Q: What is the target, and where does the binder sit?

A: It is a circadian clock-controlled protein-like sequence, possibly one domain of a larger protein. The site spans a helical face, strand segments and nearby loops.

Q: These are the starting sequences.

Target: MFSKQYFVVLLLAYVANCEKSYLPPYIVPCEFKSDDFVDCVKNQIEIALPLFTLGIPEMDVPSIDPVHLKNIEILGNGLNLTFSEAKMHGLSQAKLTELKVQLSKGEGKFSLSFKSNMNLTAKYVADGKILILPIKGNGDALVDAQGVEVHIDSKLIHEKDSKGDHMKLATPKYRYTIERTVFDLKNLFNGNKQLAETTLQFANENWQQLMDELSPPAIKQIVKTVVKAINKFLSKVDIHEIIKGYTED

Binder, an 89-residue miniprotein: GKTYNQEDSEDQKAYKARAKELAKKARAGDDEADEELIRLVAKRYPRSVLESLARAFGLQEETWKNMDDKRMVKTFFRAQRVNKEFLAQ

Folding the sequences together gives this model.
Amino acid sequence: MFSKQYFVVLLLAYVANCEKSYLPPYIVPCEFKSDDFVDCVKNQIEIALPLFTLGIPEMDVPSIDPVHLKNIEILGNGLNLTFSEAKMHGLSQAKLTELKVQLSKGEGKFSLSFKSNMNLTAKYVADGKILILPIKGNGDALVDAQGVEVHIDSKLIHEKDSKGDHMKLATPKYRYTIERTVFDLKNLFNGNKQLAETTLQFANENWQQLMDELSPPAIKQIVKTVVKAINKFLSKVDIHEIIKGYTED
Amino acid sequence: GKTYNQEDSEDQKAYKARAKELAKKARAGDDEADEELIRLVAKRYPRSVLESLARAFGLQEETWKNMDDKRMVKTFFRAQRVNKEFLAQ
């Protein structure tokens, strides 16, 4: 009952439909030649950010709230501390604080800064000393890092394939600040209340010195996950689909 | 606040390496390494951290408030050695 004519018409309709359904409706392209292009891009990223962090299944862009972390091992100065089954929440509520985009036919620049609370949940095992104070335990951990501002600076390059000209963040560098951290580690010292309370009070009084050692491996994975999600999105779109009227001239 | 960079500074790397070396030697009975480790730790941490440690070790304020930083760290190391059986369970 099928003719080759009907099959060709159905195939053409399918191909046209697929191209139109790649971008979520909340991603609205800015006009490249507009005087307000950079301000437009910043505004569109601010609008899109909460929805982008939840993922775009149609484009294979994963959710990044929560960020799923590989085991974090912090070893040194007589401390063995591991976090497993670690998840970081909060990026869907992040606020954009800075955006700079410099497009180029060759190598451009991309700077992204955002501020977020970062709530890590995990299983922990601790044995040794924190800042000379003994610590021992295993159980549930909550690390509530408040007011974390991350600054990412990256090259912005072109990668061309059969599907188009794709932008990509290359060689990202980052730095960050943290306003405060609160630690809650359950079952310290096998539930000895006085030792657990003393240890948590010390940790929370000196959170900044502790985060000098504890934050780097976690933030590294978080930044990697953010950049990877952005690059996955960018790999699925031609630059002319997200930037209207883009030309090399 | 304090800015964190994705890589340790050369100062942070040097401190970590030296502290690790001295701690290994001190565990092996090297008293000069122990004294140098005390000096290194005392320079590394602000007084407020050392006071927080004193409270966490249960030391009375009148015991430590007139100690200099090196004396405080030495006292913490002594308390830590006494508390070994506490940690060894």
């Amino acid at each position: 009952m099928f003719s080759k004519q009907y099959f060709v018409v159905l195939l053409l309709a399918y191909v046209a439909n697929c191209e139109k359904s790649y971008l979520p409706p909340y991603i609205v392209p800015c006009e490249f030649k507009s005087d307000d292009f950079v301000d437009c891009v910043k505004n569109q990223i601010e609008i899109a950010l909460p929805l982008f962090t939840l993922g775009i299944p149609e484009m294979d862009v994963p959710s990044i709230d929560p960020v799923h972390l590989k085991n974090i091992e912090i070893l040194g100065n007589g401390l063995n501390l591991t976090f497993s089954e670690a998840k970081m929440h909060g990026l869907s509520q992040a606020k954009l604080t800075e955006l700079k985009v410099q497009l180029s036919k060759g190598e451009g620049k991309f700077s992204l800064s955002f501020k977020s609370n970062m709530n890590l949940t995990a299983k922990y095992v601790a044995d040794g000393k924190i800042l000379i104070l003994p610590i021992k335990g295993n159980g549930d951990a909550l690390v509530d890092a408040q007011g974390v501002e991350v600054h990412i600076d990256s090259k912005l390059i072109h990668e061309k394939d059969s599907k188009g000209d794709h932008m990509k963040l290359a060689t990202p560098k980052y730095r960050y600040t943290i306003e405060r951290t609160v630690f809650d580690l359950k079952n310290l010292f096998n539930g000895n209340k006085q030792l657990a309370e003393t240890t948590l009070q010390f940790a929370n009084e000196n959170w900044q010195q502790l985060m000098d050692e504890l934050s780097p491996p976690a933030i590294k994975q978080i930044v990697k996950t953010v950049v990877k999600a952005i690059n996955k999105f960018l790999s699925k779109v031609d630059i002319h689909e997200i930037i209207k009227g883009y030309t090399e001239d | 606040g304090k800015t964190y960079n994705q890589e340790d500074s050369e100062d942070q790397k040097a401190y970590k390496a030296r502290a690790k070396e001295l701690a290994k030697k001190a565990r092996a009975g090297d008293d000069e390494a122990d004294e140098e480790l005390i000096r290194l730790v005392a320079k590394r941490y602000p007084r407020s951290v050392l006071e927080s440690l004193a409270r966490a070790f249960g030391l009375q304020e009148e015991t430590w408030k007139n100690m200099d930083d090196k004396r405080m760290v030495k006292t913490f190391f002594r308390a830590q050695r006494v508390n070994k059986e506490f940690l060894a369970q």

Where do the answers come from?

A: Structures and outcomes alike are computed, not measured, with each effect inferred from a modelled interface. Every design makes its replacements in the binder that is the running best.

Q: Is glutamine 6 to leucine with alanine 56 to arginine neutral for binding?

A: No, it is predicted to be very detrimental, with no reliable pose. Gln6 hydrogen-bonds to the backbone of target Tyr174, and Ala56 nestles against target Leu133 and Phe202. Leucine has no polar side chain to offer, and arginine may crowd that hydrophobic patch.

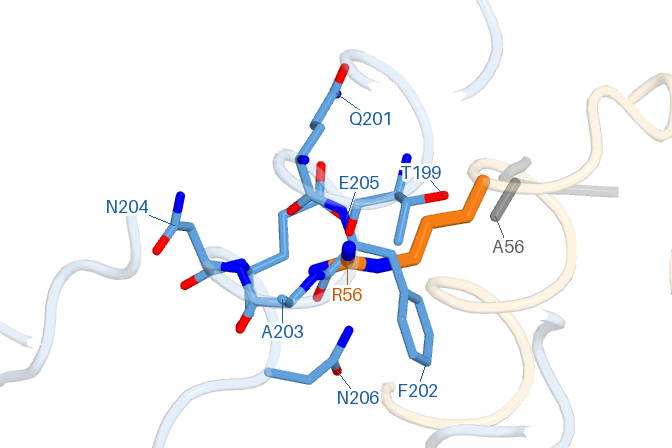
Alanine 56 to arginine is laid onto the earlier pose near target Phe202 and Glu205, with the old side chain gray, the new orange and the target blue. Each close-up shows one of several predicted models, with close polar atoms joined by dashes; a bond that most other predictions lack is treated as absent in the text.

Q: Does tyrosine 4 to aspartate with glutamine 80 to glycine gain binding?

A: No, it is predicted to lose heavily, and its placement is uncertain. Tyr4 lies against target Tyr176 and Ile178 and hydrogen-bonds to target Asp212, which aspartate might repel. Glycine also removes the side chain that Gln80 presents to target Lys129 and Ile132.

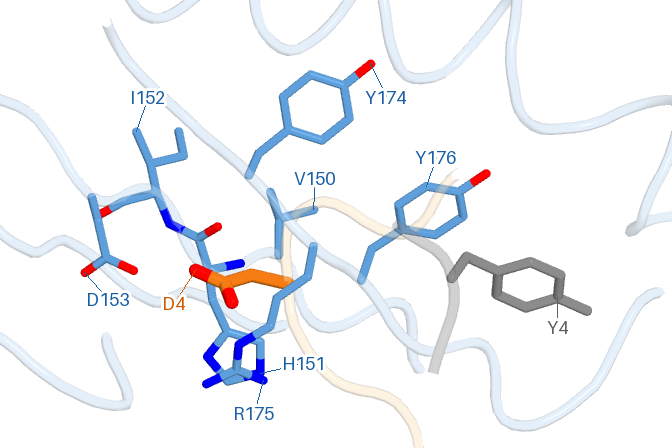
Tyrosine 4 to aspartate is laid onto the earlier pose near target Tyr174, Arg175 and Tyr176.

Q: Does lysine 20 to asparagine with alanine 56 to glycine tend to improve or spoil binding?

A: It tends to spoil predicted binding. Asn20 makes firmer contact with target Asn77, but Gly56 loses target Phe202 and only grazes target Leu133 and Thr198. Alanine's methyl group probably fills useful space, and glycine may loosen the third helix.

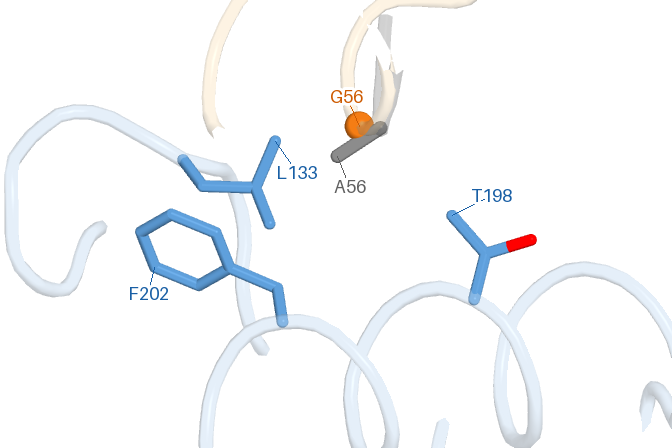
Alanine 56 to glycine is shown with target Leu133, Thr198 and Phe202.

Q: Is lysine 20 to arginine with valine 49 to glutamate an improvement or a liability?

A: It is a large predicted liability, leaving no dependable pose. Lys20 only brushes target Asn77, while Val49 rests on target Asn206 and Gln209. Burying a charge there could be costly, though arginine may contribute too.

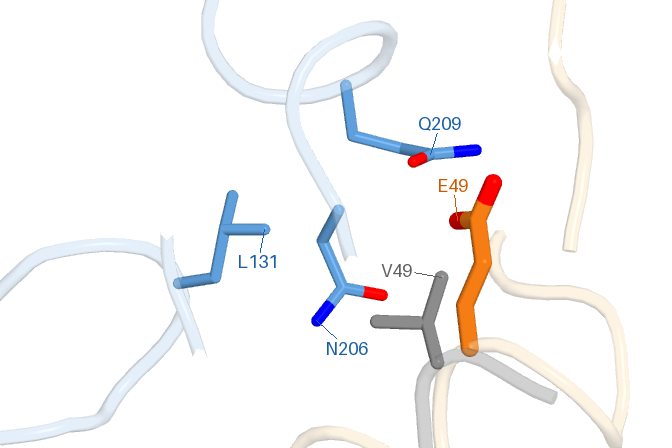
Valine 49 to glutamate is laid onto the earlier pose near target Leu131, Asn206 and Gln209.

Q: How does arginine 55 to isoleucine with alanine 56 to glutamate compare with the running best?

A: It probably underperforms by far, and cannot be docked convincingly. Isoleucine cannot keep Arg55's salt bridge to target Glu205, and glutamate would bring a charge to target Leu133 and Phe202. Either could be responsible.

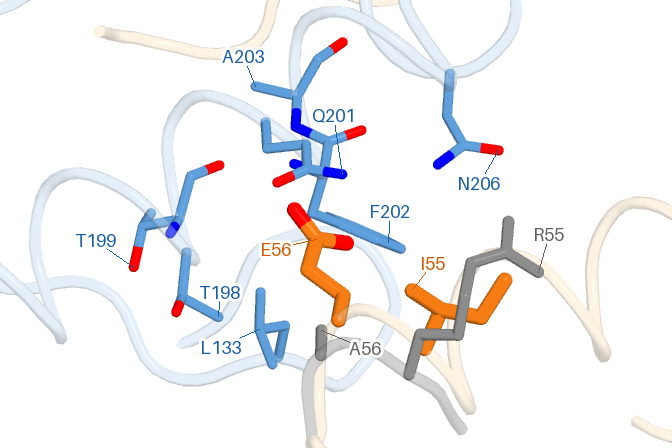
Alanine 56 to glutamate and arginine 55 to isoleucine are laid onto the earlier pose near target Leu133 and Phe202.

Q: Suppose serine 52 to asparagine and glutamine 80 to glutamate are present. Is the binder poorer?

A: Yes, it is predicted to be poorer. Glu80 forms a salt bridge with target Lys129 but loses the backbone bond to target Ile132. Asn52 keeps serine's hydrogen bond to target Asn206 but not to Glu205. The salt bridges of binder Lys16 and Arg55 also vanish, apparently outweighing the new one.

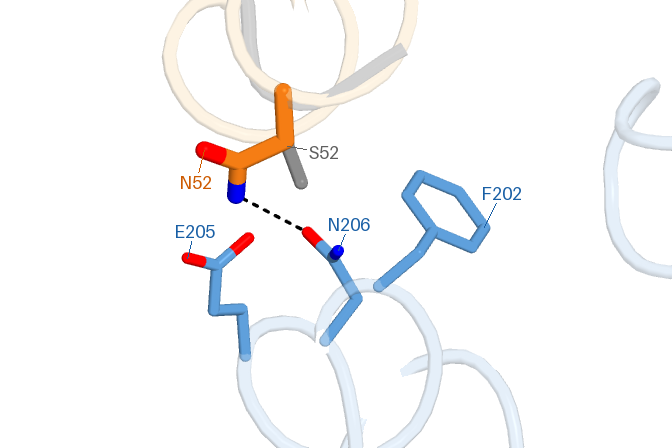
Serine 52 to asparagine is shown with target Phe202, Glu205 and Asn206.

Q: Is valine 49 to serine with phenylalanine 77 to tyrosine a neutral change?

A: No, it is predicted to be beneficial, and becomes the running best. Where valine only packs, Ser49 hydrogen-bonds to target Asn206, taking over from Ser52, and touches target Phe202. Tyr77 gives up contact with target Ile132, while binder Gln6 gains backbone pairing with target Tyr174. Neither replacement can be credited alone.

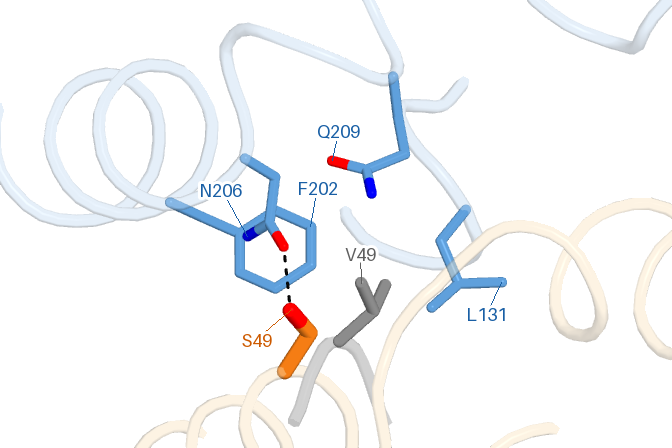
Valine 49 to serine is shown with target Phe202, Asn206 and Gln209.

Q: Should glutamine 6 to serine with threonine 75 to serine count as a gain?

A: No, it loses predicted binding. Ser6 keeps glutamine's bonds to target Tyr174, and position 75 has no lasting contact either way, so local contacts don't explain it. Farther off, the binder's first helix loses contacts with target Gly76 and Asn77.

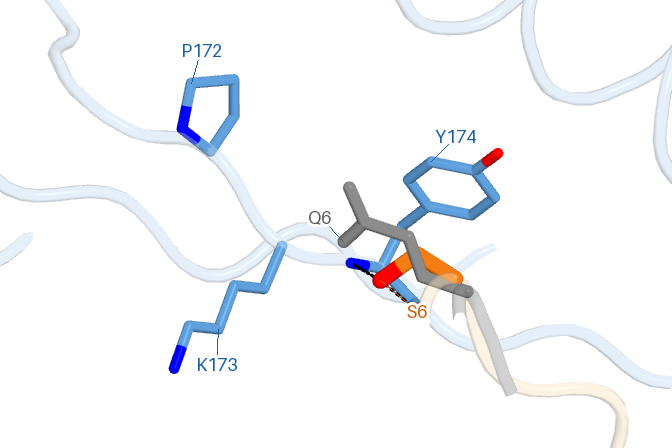
Glutamine 6 to serine is shown with target Pro172, Lys173 and Tyr174.

Q: Would leucine 53 to phenylalanine with glutamine 80 to valine help or hurt?

A: It seems to do neither in the prediction, so it is not kept. Phe53 retains leucine's contacts with target Ile132, Leu133 and Phe202, though not Leu131. Val80 settles on target Ile132, which glutamine now hardly reaches. The patch appears to accept another hydrophobic shape.

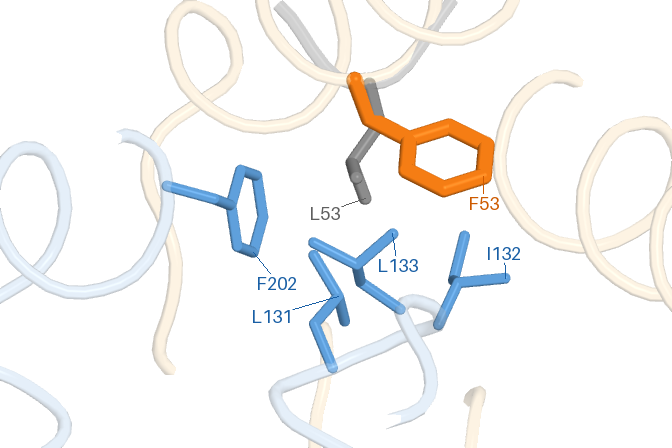
Leucine 53 to phenylalanine is shown with target Leu131, Ile132, Leu133 and Phe202.

Q: Does serine 52 to leucine with leucine 53 to glutamine improve binding, or is it a liability?

A: It is a severe predicted liability, with no trustworthy pose. Leucine cannot make Ser52's hydrogen bond to target Glu205, and glutamine would put a polar group among target Leu131, Ile132, Leu133 and Phe202. Both look mismatched to their surroundings.

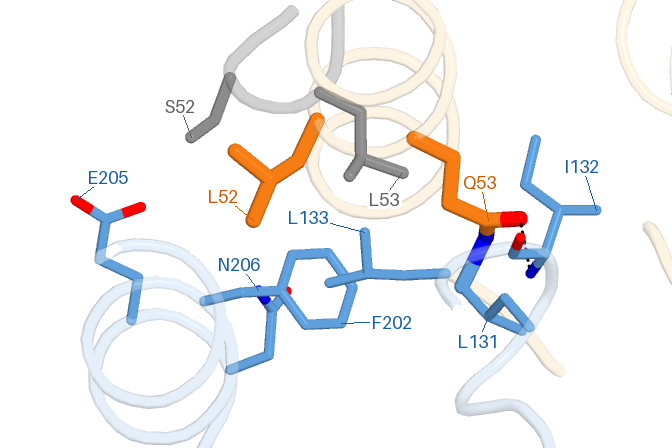
Leucine 53 to glutamine and serine 52 to leucine are shown with target Leu133, Phe202 and Glu205.

Q: Evaluate threonine 3 to glutamate with tyrosine 45 to leucine against the running best.

A: It probably outperforms it, and both replacements carry forward. Thr3 merely rests on target Arg175, whereas Glu3 adds a salt bridge to it and touches target Thr177. Leu45 keeps target Leu131 and Gln209 but drops Phe202 and Asn206, while binder Val41, Pro46 and Ser52 gain contacts. Charge pairing and repacking may both help.

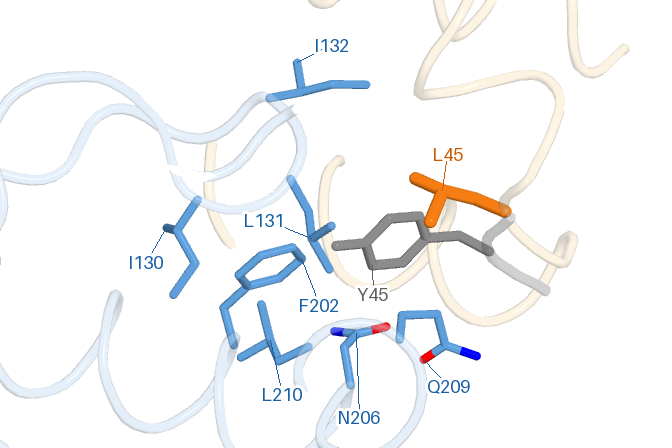
Tyrosine 45 to leucine is shown with target Leu131, Phe202, Asn206 and Gln209.

Q: With serine 49 to valine and leucine 59 to lysine, would binding be poorer?

A: Yes, poorer by prediction. Val49 trades the hydrogen bond to target Asn206 for packing on it and on target Phe202 and Gln209. Position 59 makes no stable contact, yet nearby Ala56 loses target Leu133 and Phe202, and Phe57 loses target Pro134.

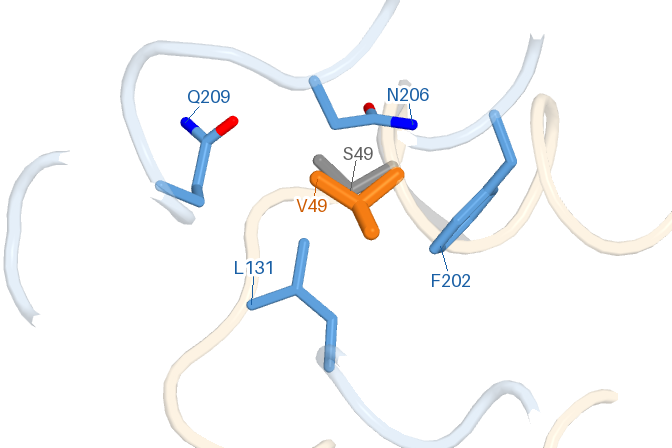
Serine 49 to valine is shown with target Phe202, Asn206 and Gln209.

Q: Is glycine 1 to glutamine with methionine 72 to arginine neutral?

A: Yes, it is predicted to be about neutral, and is not kept. Gln1 adds a contact with target Thr177, while position 72 stays uninvolved. A touch from a chain end probably counts for little.

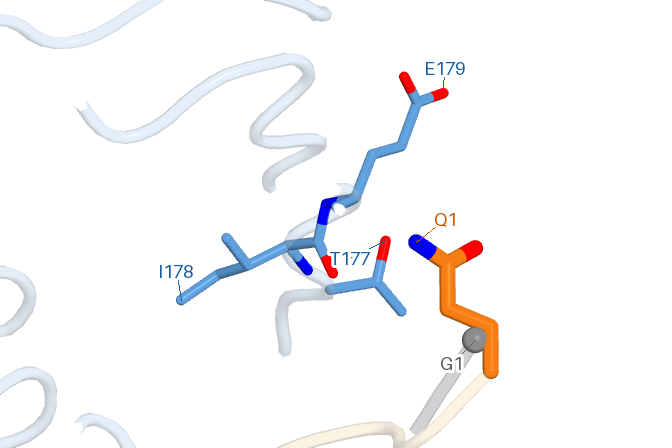
Glycine 1 to glutamine is shown with target Thr177, Ile178 and Glu179.

Q: Is glycine 1 to glutamine with leucine 59 to lysine a gain-of-binding design?

A: No, it loses predicted binding. Gln1 again touches target Thr177, and Lys59 has no lasting partner. Since Gln1 also appears in a neutral design, suspicion falls on Lys59. Leucine may support the binder's own fold, though the contacts don't show this.

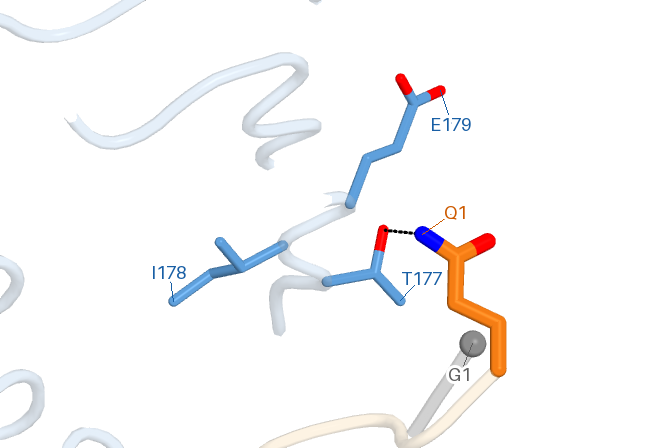
Glycine 1 to glutamine is shown beside target Thr177, Ile178 and Glu179.

Q: Does serine 49 to valine with methionine 72 to arginine tend to improve or spoil things?

A: It seems to do neither computationally, so the running best stands. Val49 swaps the hydrogen bond for packing on target Asn206 and Gln209, and Arg72 remains uninvolved. Serine's bond thus looks dispensable, which again implicates Lys59 in the earlier losses.

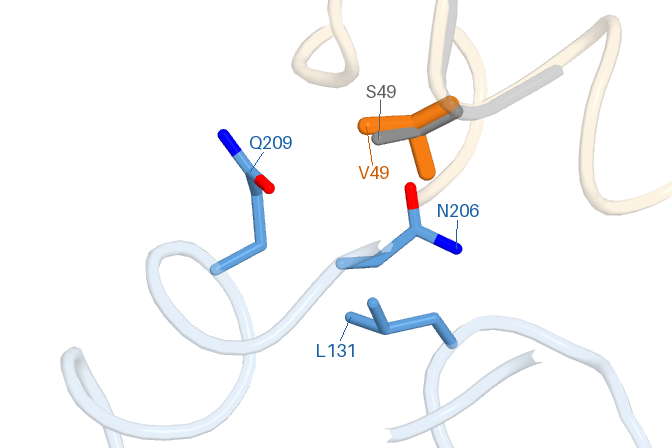
Serine 49 to valine is shown with target Leu131, Asn206 and Gln209.

Q: Is leucine 37 to phenylalanine with alanine 42 to valine an asset or a liability?

A: Neither, as it is modelled as roughly neutral, and it is not kept. In the second helix, Phe37 newly reaches target Asn77, and Val42, like alanine, just skims target Ile132. Binder Leu53 loses target Leu133, perhaps offsetting gains at the edge.

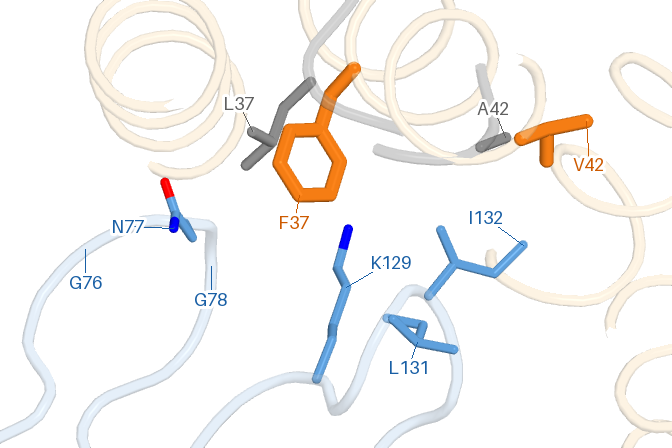
Leucine 37 to phenylalanine and alanine 42 to valine are shown with target Asn77 and Ile132.

Q: How does lysine 16 to leucine with valine 41 to leucine compare?

A: It probably falls far short of the running best, with no credible pose. Val41 fits against target Gly78, Leu131 and Ile132, where leucine may be too long. Lys16 only grazes target Asn77 and Glu213, but losing its charge could matter too.

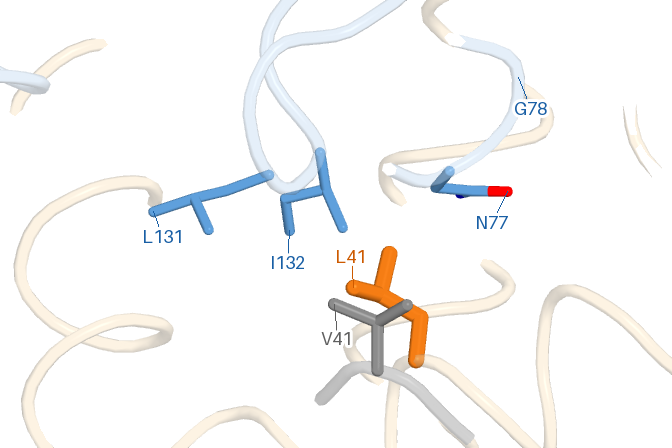
Valine 41 to leucine is shown with target Gly78, Leu131 and Ile132.

Q: Suppose lysine 20 to arginine and leucine 37 to glutamate are present. Is the binder poorer?

A: Yes, it is predicted to be much poorer, and its pose is uncertain. Lys20 just brushes target Gly76 and Asn77, and Leu37 has no consistent partner, so contacts explain little. Both designs containing Arg20 fare very badly, but neither isolates it.

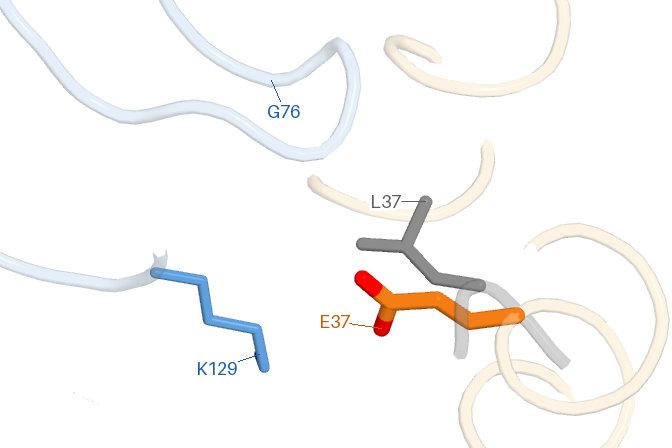
Leucine 37 to glutamate is laid onto the earlier pose near target Gly76 and Lys129.

Q: Which design is best overall?

A: The one combining threonine 3 to glutamate, tyrosine 45 to leucine, valine 49 to serine and phenylalanine 77 to tyrosine. It is predicted to be far better than the start, with a confidently modelled interface.

Its sequence: GKEYNQEDSEDQKAYKARAKELAKKARAGDDEADEELIRLVAKRLPRSSLESLARAFGLQEETWKNMDDKRMVKTFYRAQRVNKEFLAQ

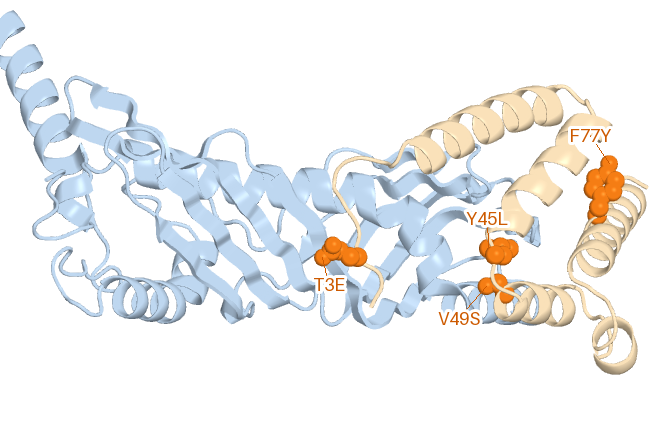
The whole final complex has the target pale blue, the binder pale orange and the changed side chains as orange spheres.

Q: What does this target want from a binder?

A: The predictions favor hydrophobic side chains over target Leu131, Ile132, Leu133 and Phe202, supplied by binder Val41, Leu45, Ala56, Phe57 and leucine or phenylalanine at 53. Beside these, they favor small polar Ser52 and positive Arg55 facing target Glu205, and serine or valine at 49 against target Asn206.

Along the target's strand, they favor backbone pairing from binder Tyr4 and Gln6, an aromatic ring at 4, and complementary charges: binder Glu3 with target Arg175, and binder Lys2 with target Asp212.

Because replacements come in pairs, the warnings are tentative. The predictions favor avoiding charge at binder positions 4, 49 and 56, glycine at 56, a polar residue at 53, extra bulk at 41 and 52, arginine at 20 and lysine at 59.